# Tuning a minibinder against a HEPN AbiU2-like protein

The starting design was an 88-residue minibinder that laid its first strand alongside a strand of its target, a HEPN AbiU2-like domain-containing protein from Bacillaceae. All structures here were computed, and every verdict rests on prediction, with no affinity measured.

Target: MDMKVKAFWIQESFDEYSSLINGGEFNVLKSFRKATEIINHGMAIVRMIEPAGFVKNSEQRERMNERIKLINQRWDIPNPPARLRSLRNSLEHFEQKMDEWVTKSPGLNVVDFNYGELVSGLSNMDYFRNLNKYDFFFRKQSVNLKEIYEWSKEISICLES

Starting design: RLRFVRLIFNLRRPDRALRLAIVDDRARVYITDLDTDKRTEVATMKLSSSSDSEEVDFAGQRIRLTVTEDFATVTFPNGDKVEVPRPR

This is the structural model for those sequences.
């Protein structure tokens, strides 16, 4: 049930993202919002079908493992796109550290919500999030949003069987 | 259409973003108030081989916009640079 809804939301957010980057109303921050929705909904599905790296106790780990087992017994859920978990984990870590940087770091300028190809060499300034067509980059990691979309469609088909 | 955009944030003044982009043959610099979404154009230059520059205040910093025929660059007081290429 919840996986089906998340797969549908990926598809809706992808259609909106695709419209933004290919249409007349280009809006870089809105494009990042839609791309982030795709990634977050994809990660919600990943958390349902894969073991978490951290759980509070052995009882929670057993419940998690039982849920994953039941899902895999009922459906043949396709594997998620490579790098989705690692990219989302890196984004979450960065977001948690942002408040610390504001309070302790010197007044540093950063490039974030960057759109388009990176064509120049490295600068001392940090480049964080970058979108180029259907690729979402965070620093040196990336995930393809179209791959997440196609995976969500496979999930929708799988859950209907 | 815009294909390259750089947003720059200052970690001590995170309520504002500097946006650098090229629209047609002009480099444009905006400052966006992130609380209101109000965007103000603070500098613009036609892409050329000129040695001219424009100066912009951002988060208490004096930055400089320079251009070539193919790029627009903002340079920060510490020498850091952010650059956008002309769309092809």
């Amino acid at each position: 049930m919840d996986m089906k809804v998340k797969a549908f939301w990926i598809q809706e957010s992808f259609d909106e993202y695709s419209s933004l980057i290919n249409g007349g109303e280009f809006n870089v921050l809105k494009s990042f919002r839609k791309a982030t929705e795709i990634i977050n909904h994809g990660m919600a599905i990943v958390r349902m079908i894969e073991p978490a790296g951290f759980v509070k106790n052995s009882e929670q780990r057993e419940r998690m493992n039982e849920r994953i087992k039941l899902i895999n017994q009922r459906w043949d859920i396709p594997n998620p796109p490579a790098r989705l978990r690692s990219l989302r984990n890196s984004l979450e870590h960065f977001e948690q550290k942002m408040d610390e940087w504001v309070t302790k770091s010197p007044g540093l300028n950063v490039v974030d919500f960057n759109y388009g190809e990176l064509v120049s060499g490295l600068s001392n300034m940090d480049y964080f999030r970058n979108l180029n067509k259907y690729d979402f980059f965070f620093r040196k990691q990336s995930v393809n949003l179209k791959e997440i979309y196609e995976w969500s469609k496979e999930i929708s088909i799988c859950l209907e069987s | 259409r815009l294909r390259f955009v750089r947003l720059i944030f200052n970690l001590r003044r995170p309520d504002r973003a500097l946006r650098l982009a090229i629209v047609d043959d002009r480099a444009r610099v905006y400052i966006t108030d992130l609380d209101t979404d109000k965007r103000t154009e603070v500098a613009t230059m036609k892409l050329s081989s000129s040695s001219d520059s424009e100066e912009v205040d951002f988060a208490g910093q004096r930055i400089r916009l320079t251009v070539t025929e193919d790029f627009a660059t903002v340079t920060f007081p510490n020498g850091d640079k952010v650059e956008v290429p002309r769309p092809r």

The backbones of binder Val5, Leu7, Phe9 and Leu11 hydrogen-bonded to target Tyr115, Asp112, Val110 and Leu108, respectively. Binder Leu7 and Leu11 also reached target helices, at Leu29 and at Met98 and Val102. Farther along the binder, Phe76, Asp80 and Val82 gathered around target Met125.

Each mutant was made from, and compared with, the best design up to that point, called the working design.

## 1. L7M

L7M left predicted binding about the same, and leucine stayed. Like the leucine, binder Met7 touched target Leu29 and kept the backbone hydrogen bond to Asp112. One greasy side chain apparently did the job of another.

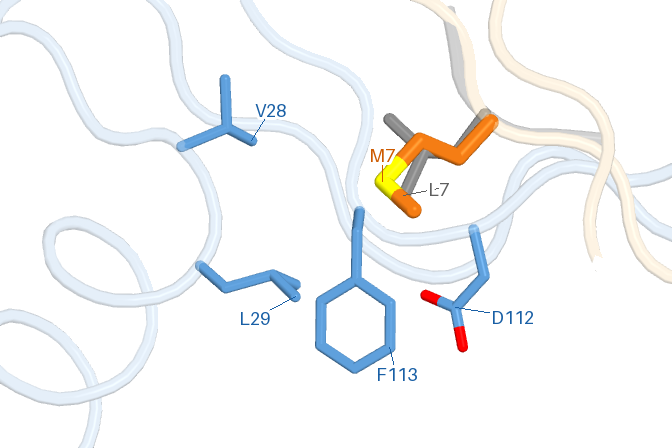
L7M near target Leu29, Asp112 and Phe113, with the old side chain in gray, the new one in orange and target residues in blue. The close-ups each come from a single predicted structure, whose polar contacts are dashed; the text goes by what most predictions agree on, which may be fewer bonds.

## 2. R6E

The R6E mutant was a far poorer predicted binder. Arg6, on the binder's first strand, had rested against target Val111 and Asn114 and hydrogen-bonded to Asn114 and the backbone of Tyr115 and Glu117. With glutamate, the complex could not be modelled reliably. A short, negative side chain probably cannot replace arginine as a donor to backbone carbonyls.

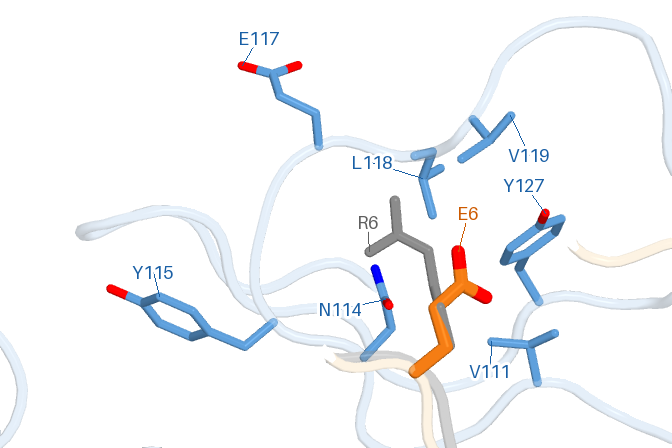
R6E with target Asn114, Tyr115 and Glu117.

## 3. Q61S

Q61S gave a poorer predicted binder. From the binder's sixth strand, Gln61 had hydrogen-bonded to target Asn109, whereas serine made no lasting contact. Serine can form hydrogen bonds too, but was likely too short to span the gap.

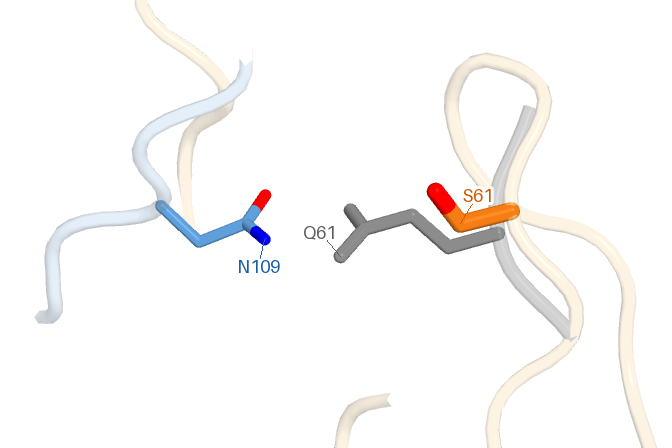
Q61S beside target Asn109.

## 4. N10I

With N10I, the design became a much poorer predicted binder. Asn10, on the binder's pairing strand, had also hydrogen-bonded to target Asn109. The mutant had no trustworthy placement on the target, so its contacts are unknown, but isoleucine's hydrocarbon side chain could not have supplied that bond.

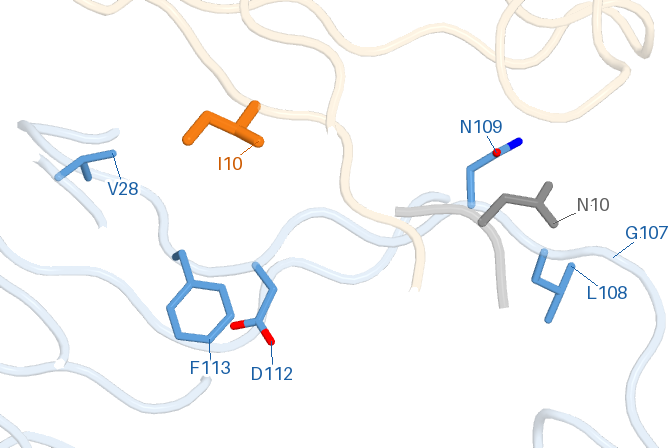
N10I laid onto the earlier design's pose, near target Gly107, Leu108 and Asn109.

## 5. F9R

F9R produced a far better predicted binder and became the working design. Binder Arg9 kept the phenylalanine's backbone bond to target Val110 and its contact with Asp112 and Phe113, while adding a salt bridge to Asp112. That charge pairing plausibly drove the gain, despite the like charge of target Arg129 nearby.

The interface shifted elsewhere too. Binder Leu34 and Asp37 met target Leu29, and Asp37 hydrogen-bonded to Asn27, while binder Arg6 and Val82 drew away from Val111.

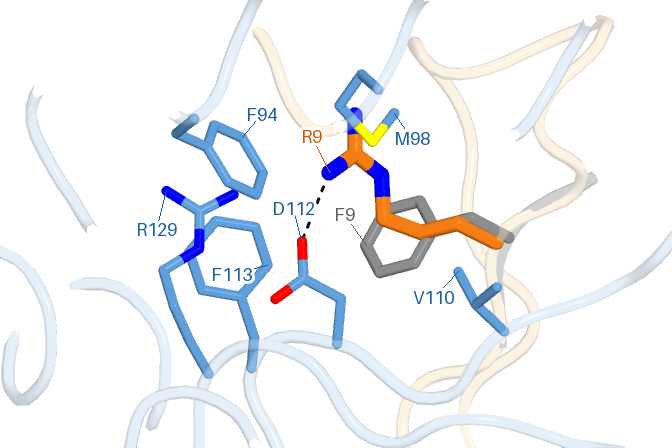
F9R among target Asp112, Phe113 and Arg129.

## 6. R6N

R6N made for a much poorer predicted binder. Binder Arg6 had hydrogen-bonded to the backbone of target Glu117, but asparagine only grazed Asn114. Binder Phe4 lost touch with Glu117 as well. Asparagine can donate hydrogen bonds, so the missing ingredient may have been reach or positive charge.

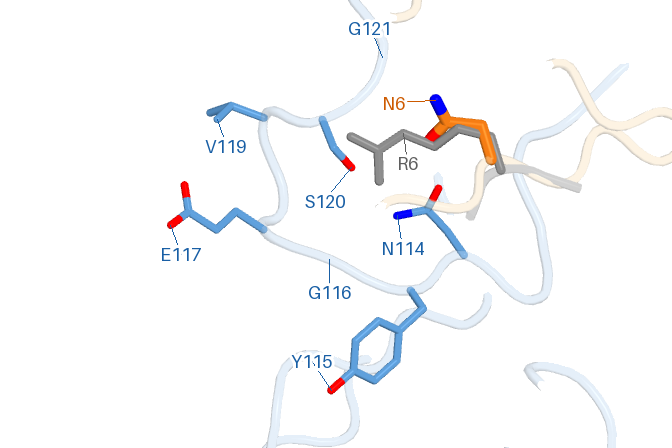
R6N near target Asn114, Tyr115 and Glu117.

## 7. N78V

Predicted binding was essentially unchanged by N78V, which was not kept. Neither asparagine nor valine at this binder loop position stayed in contact with the target, and small rearrangements elsewhere brought no net benefit.

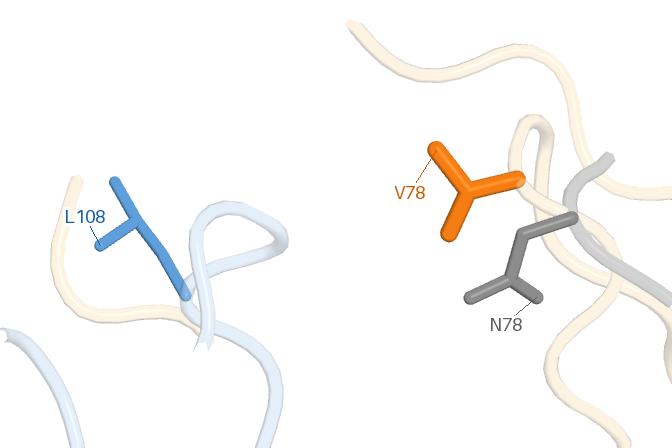
N78V with target Leu108.

## 8. R9M

The R9M mutant came out a poorer predicted binder. Binder Met9 preserved the backbone bond to target Val110 and lay against Val110 and Asp112, but gave up the salt bridge and the Phe113 contact. Methionine is long and flexible like arginine, which suggests that the charge mattered.

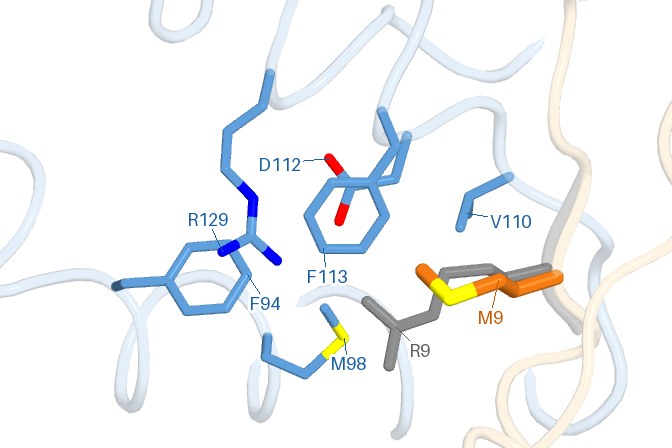
R9M near target Val110, Asp112 and Phe113.

## 9. R9W

R9W was a far poorer predicted binder. Binder Trp9 touched target Val110, Asp112 and Phe113 and even hydrogen-bonded to the Asp112 backbone, yet could form no salt bridge. Binder Leu34 and Asp37 also lost their hold around target Asn27 and Leu29. The bulky ring may have disturbed how the binder sat.

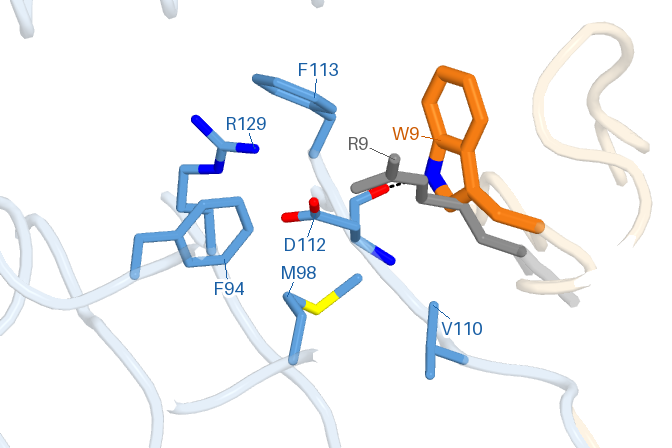
R9W among target Val110, Asp112 and Phe113.

## 10. D37E

D37E was neither a better nor a poorer predicted binder, so aspartate remained. On the binder's fourth strand, the longer glutamate still touched target Leu29 but exchanged the hydrogen bond to Asn27 for a salt bridge with Arg33. The trade seems to have been even, so a new salt bridge need not pay off.

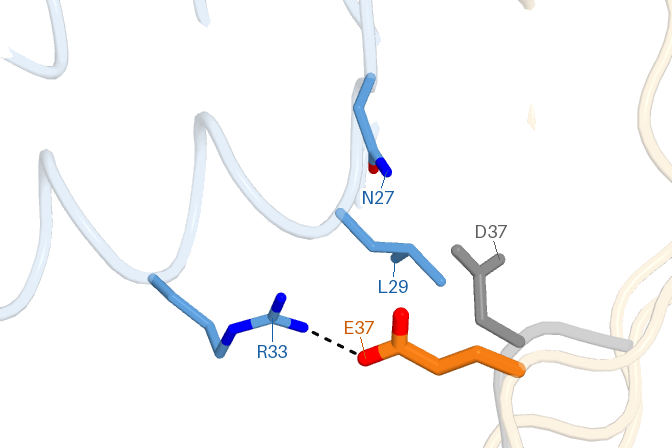
D37E with target Asn27, Leu29 and Arg33.

## 11. I8M

A far poorer predicted binder resulted from I8M. Both side chains at this position on the binder's pairing strand touched target Asn109, and elsewhere binder Asp37 lost its hydrogen bond to target Asn27. These contacts hardly explain so large a drop. One possibility is that isoleucine, a beta-branched residue that favors strands, held this segment in shape better.

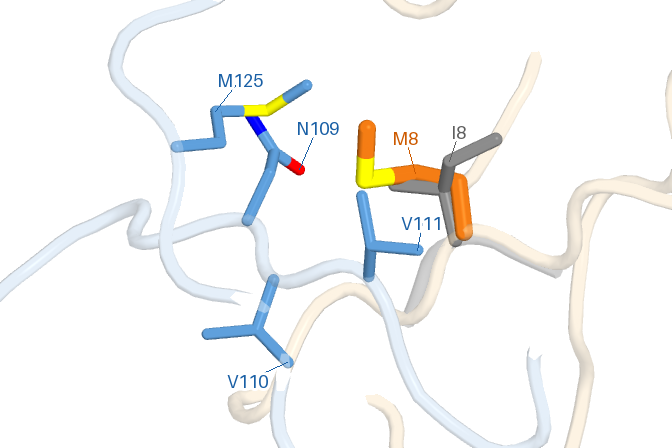
I8M near target Asn109, Val111 and Met125.

## 12. R9D

R9D turned the working design into a much poorer predicted binder. No dependable complex emerged from the modelling. Aspartate put a negative charge where binder Arg9 had paired with target Asp112, probably replacing attraction with repulsion.

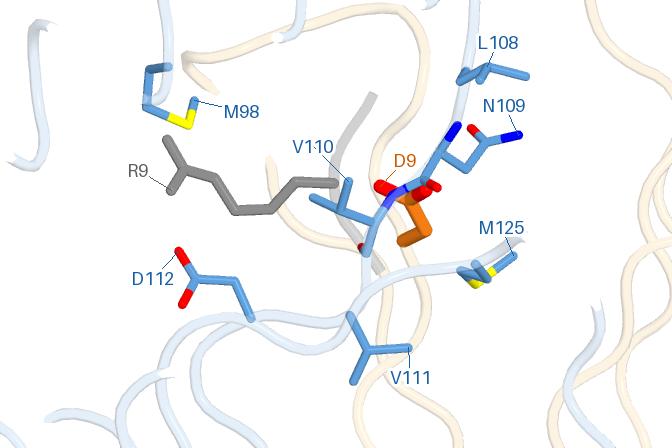
R9D laid onto the earlier design's pose, near target Val110 and Asp112.

## 13. L7M

L7M, now in the presence of Arg9, gave a better predicted binder and was carried forward. In this background, binder Leu7 touched target Phe113 but no longer Leu29. Methionine reached both and kept the backbone bond to Asp112. Binder Leu11 also met target Pro106, and binder Arg12 formed a backbone bond to it.

The same mutation had been neutral in the starting design, where leucine already reached Leu29. After F9R, methionine's longer, more flexible chain may have had a gap to fill.

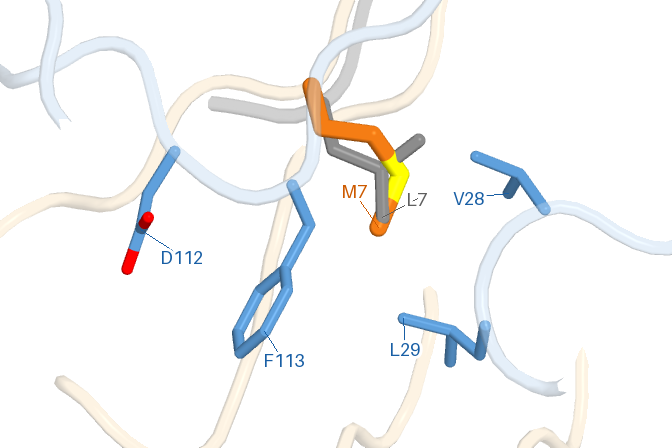
L7M with target Leu29, Asp112 and Phe113.

## 14. R6F

The R6F mutant was a poorer predicted binder. Binder Phe6 leaned on target Val111 but could not reproduce arginine's hydrogen bonds to the backbone of Tyr115 and Glu117. Binder Phe4 again lost contact with Glu117. Hydrophobic contact seemed to be an incomplete substitute for those bonds.

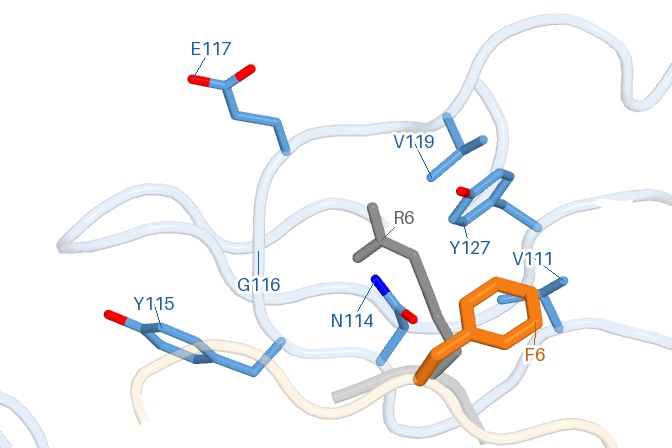
R6F near target Val111, Tyr115 and Glu117.

## 15. R19Y

R19Y yielded a poorer predicted binder. On the binder's second strand, arginine had only brushed target Val28 and Leu29, while tyrosine settled against Val28. Contacts shifted along the interface, with binder Phe4, Asn10 and Leu11 losing target Glu117, Gly107 and Pro106, respectively. Those losses may have outweighed the added packing.

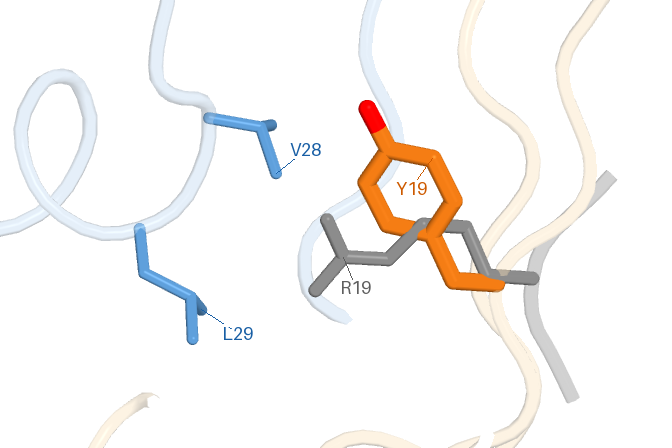
R19Y beside target Val28 and Leu29.

## 16. R3T

With R3T, the design was a poorer predicted binder. In the binder's N-terminal loop, threonine retained arginine's contact with target Phe26 and Tyr115 but lost the hydrogen bond to the Gly23 backbone. The shorter side chain probably could not reach it.

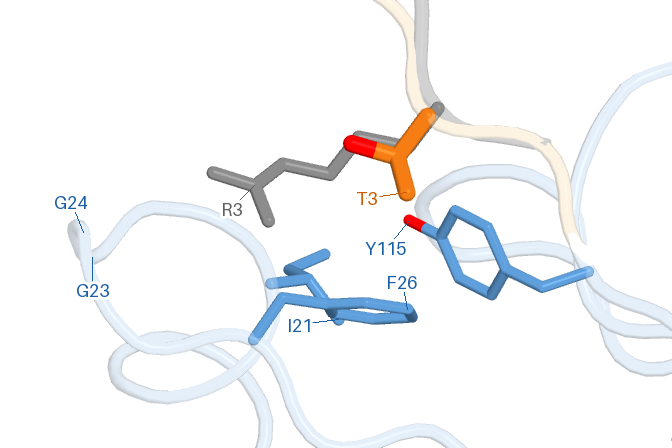
R3T with target Gly23, Phe26 and Tyr115.

## 17. F58M

F58M led to a poorer predicted binder. Phe58, on the binder's fifth strand, had only skimmed target Asn109, and methionine made no consistent contact. Binder Asn10 and Leu11 also slipped from target Gly107 and Pro106. The effect may have been indirect, with the ring supporting the binder's own structure.

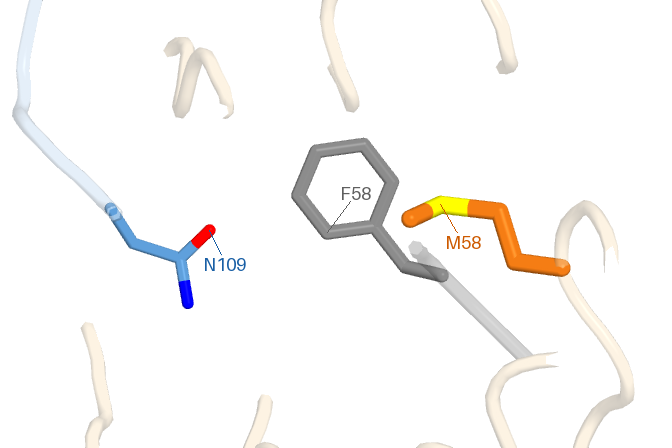
F58M near target Asn109.

## 18. D80N

D80N made no real difference to predicted binding and was not adopted. On the binder's eighth strand, asparagine kept the aspartate's contact with target Met125 and added one with Asn124, while binder Arg12 left target Pro106. The negative charge appeared dispensable here.

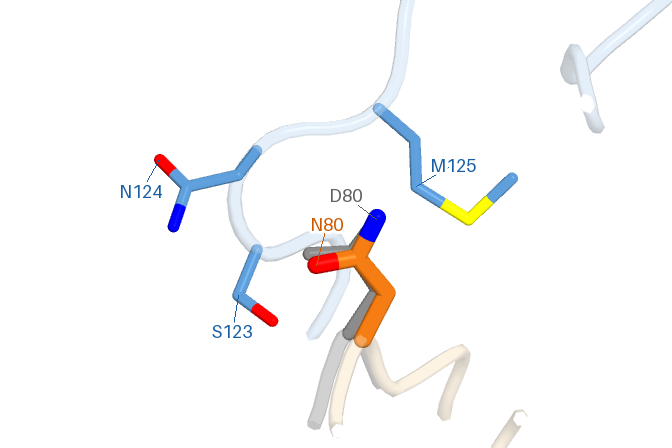
D80N with target Ser123, Asn124 and Met125.

## The final design

The best design overall was L7M+F9R, a far better predicted binder than the start, with a confidently modelled interface.

Final design: RLRFVRMIRNLRRPDRALRLAIVDDRARVYITDLDTDKRTEVATMKLSSSSDSEEVDFAGQRIRLTVTEDFATVTFPNGDKVEVPRPR

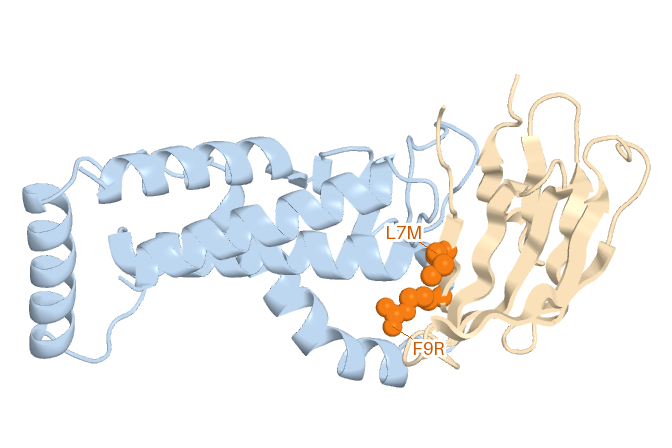
The whole final complex, with the target in pale blue, the binder in pale orange and the side chains that differ from the start as orange spheres.

## What this target wants

The predictions favor a binder strand paired with target Leu108 to Asp112, flanked by loops that meet Pro106 and Tyr115. At binder position 9 they favor arginine, which forms a salt bridge with target Asp112 and outperformed phenylalanine, methionine, tryptophan and aspartate. With Arg9 present, they prefer methionine at position 7, spanning target Leu29 and Phe113.

They also favor side chains able to reach the target's hydrogen-bonding groups: binder Arg6 for the backbone of Tyr115 and Glu117, Arg3 for that of Gly23, and Asn10 and Gln61 for Asn109. Binder Ile8 and Phe58 are worth keeping, perhaps for structural reasons. Binder Leu11, Leu34 and Phe76 provide hydrophobic contact around target Met98, Leu29 and Met125, respectively, though none was mutated.

The changes the predictions most discourage are acidic residues at binder positions 6 and 9, asparagine at 6, methionine at 8, tryptophan at 9 and isoleucine at 10. Tyrosine at 19 carried a smaller cost, while positions 37, 78 and 80 each tolerated the substitution tried.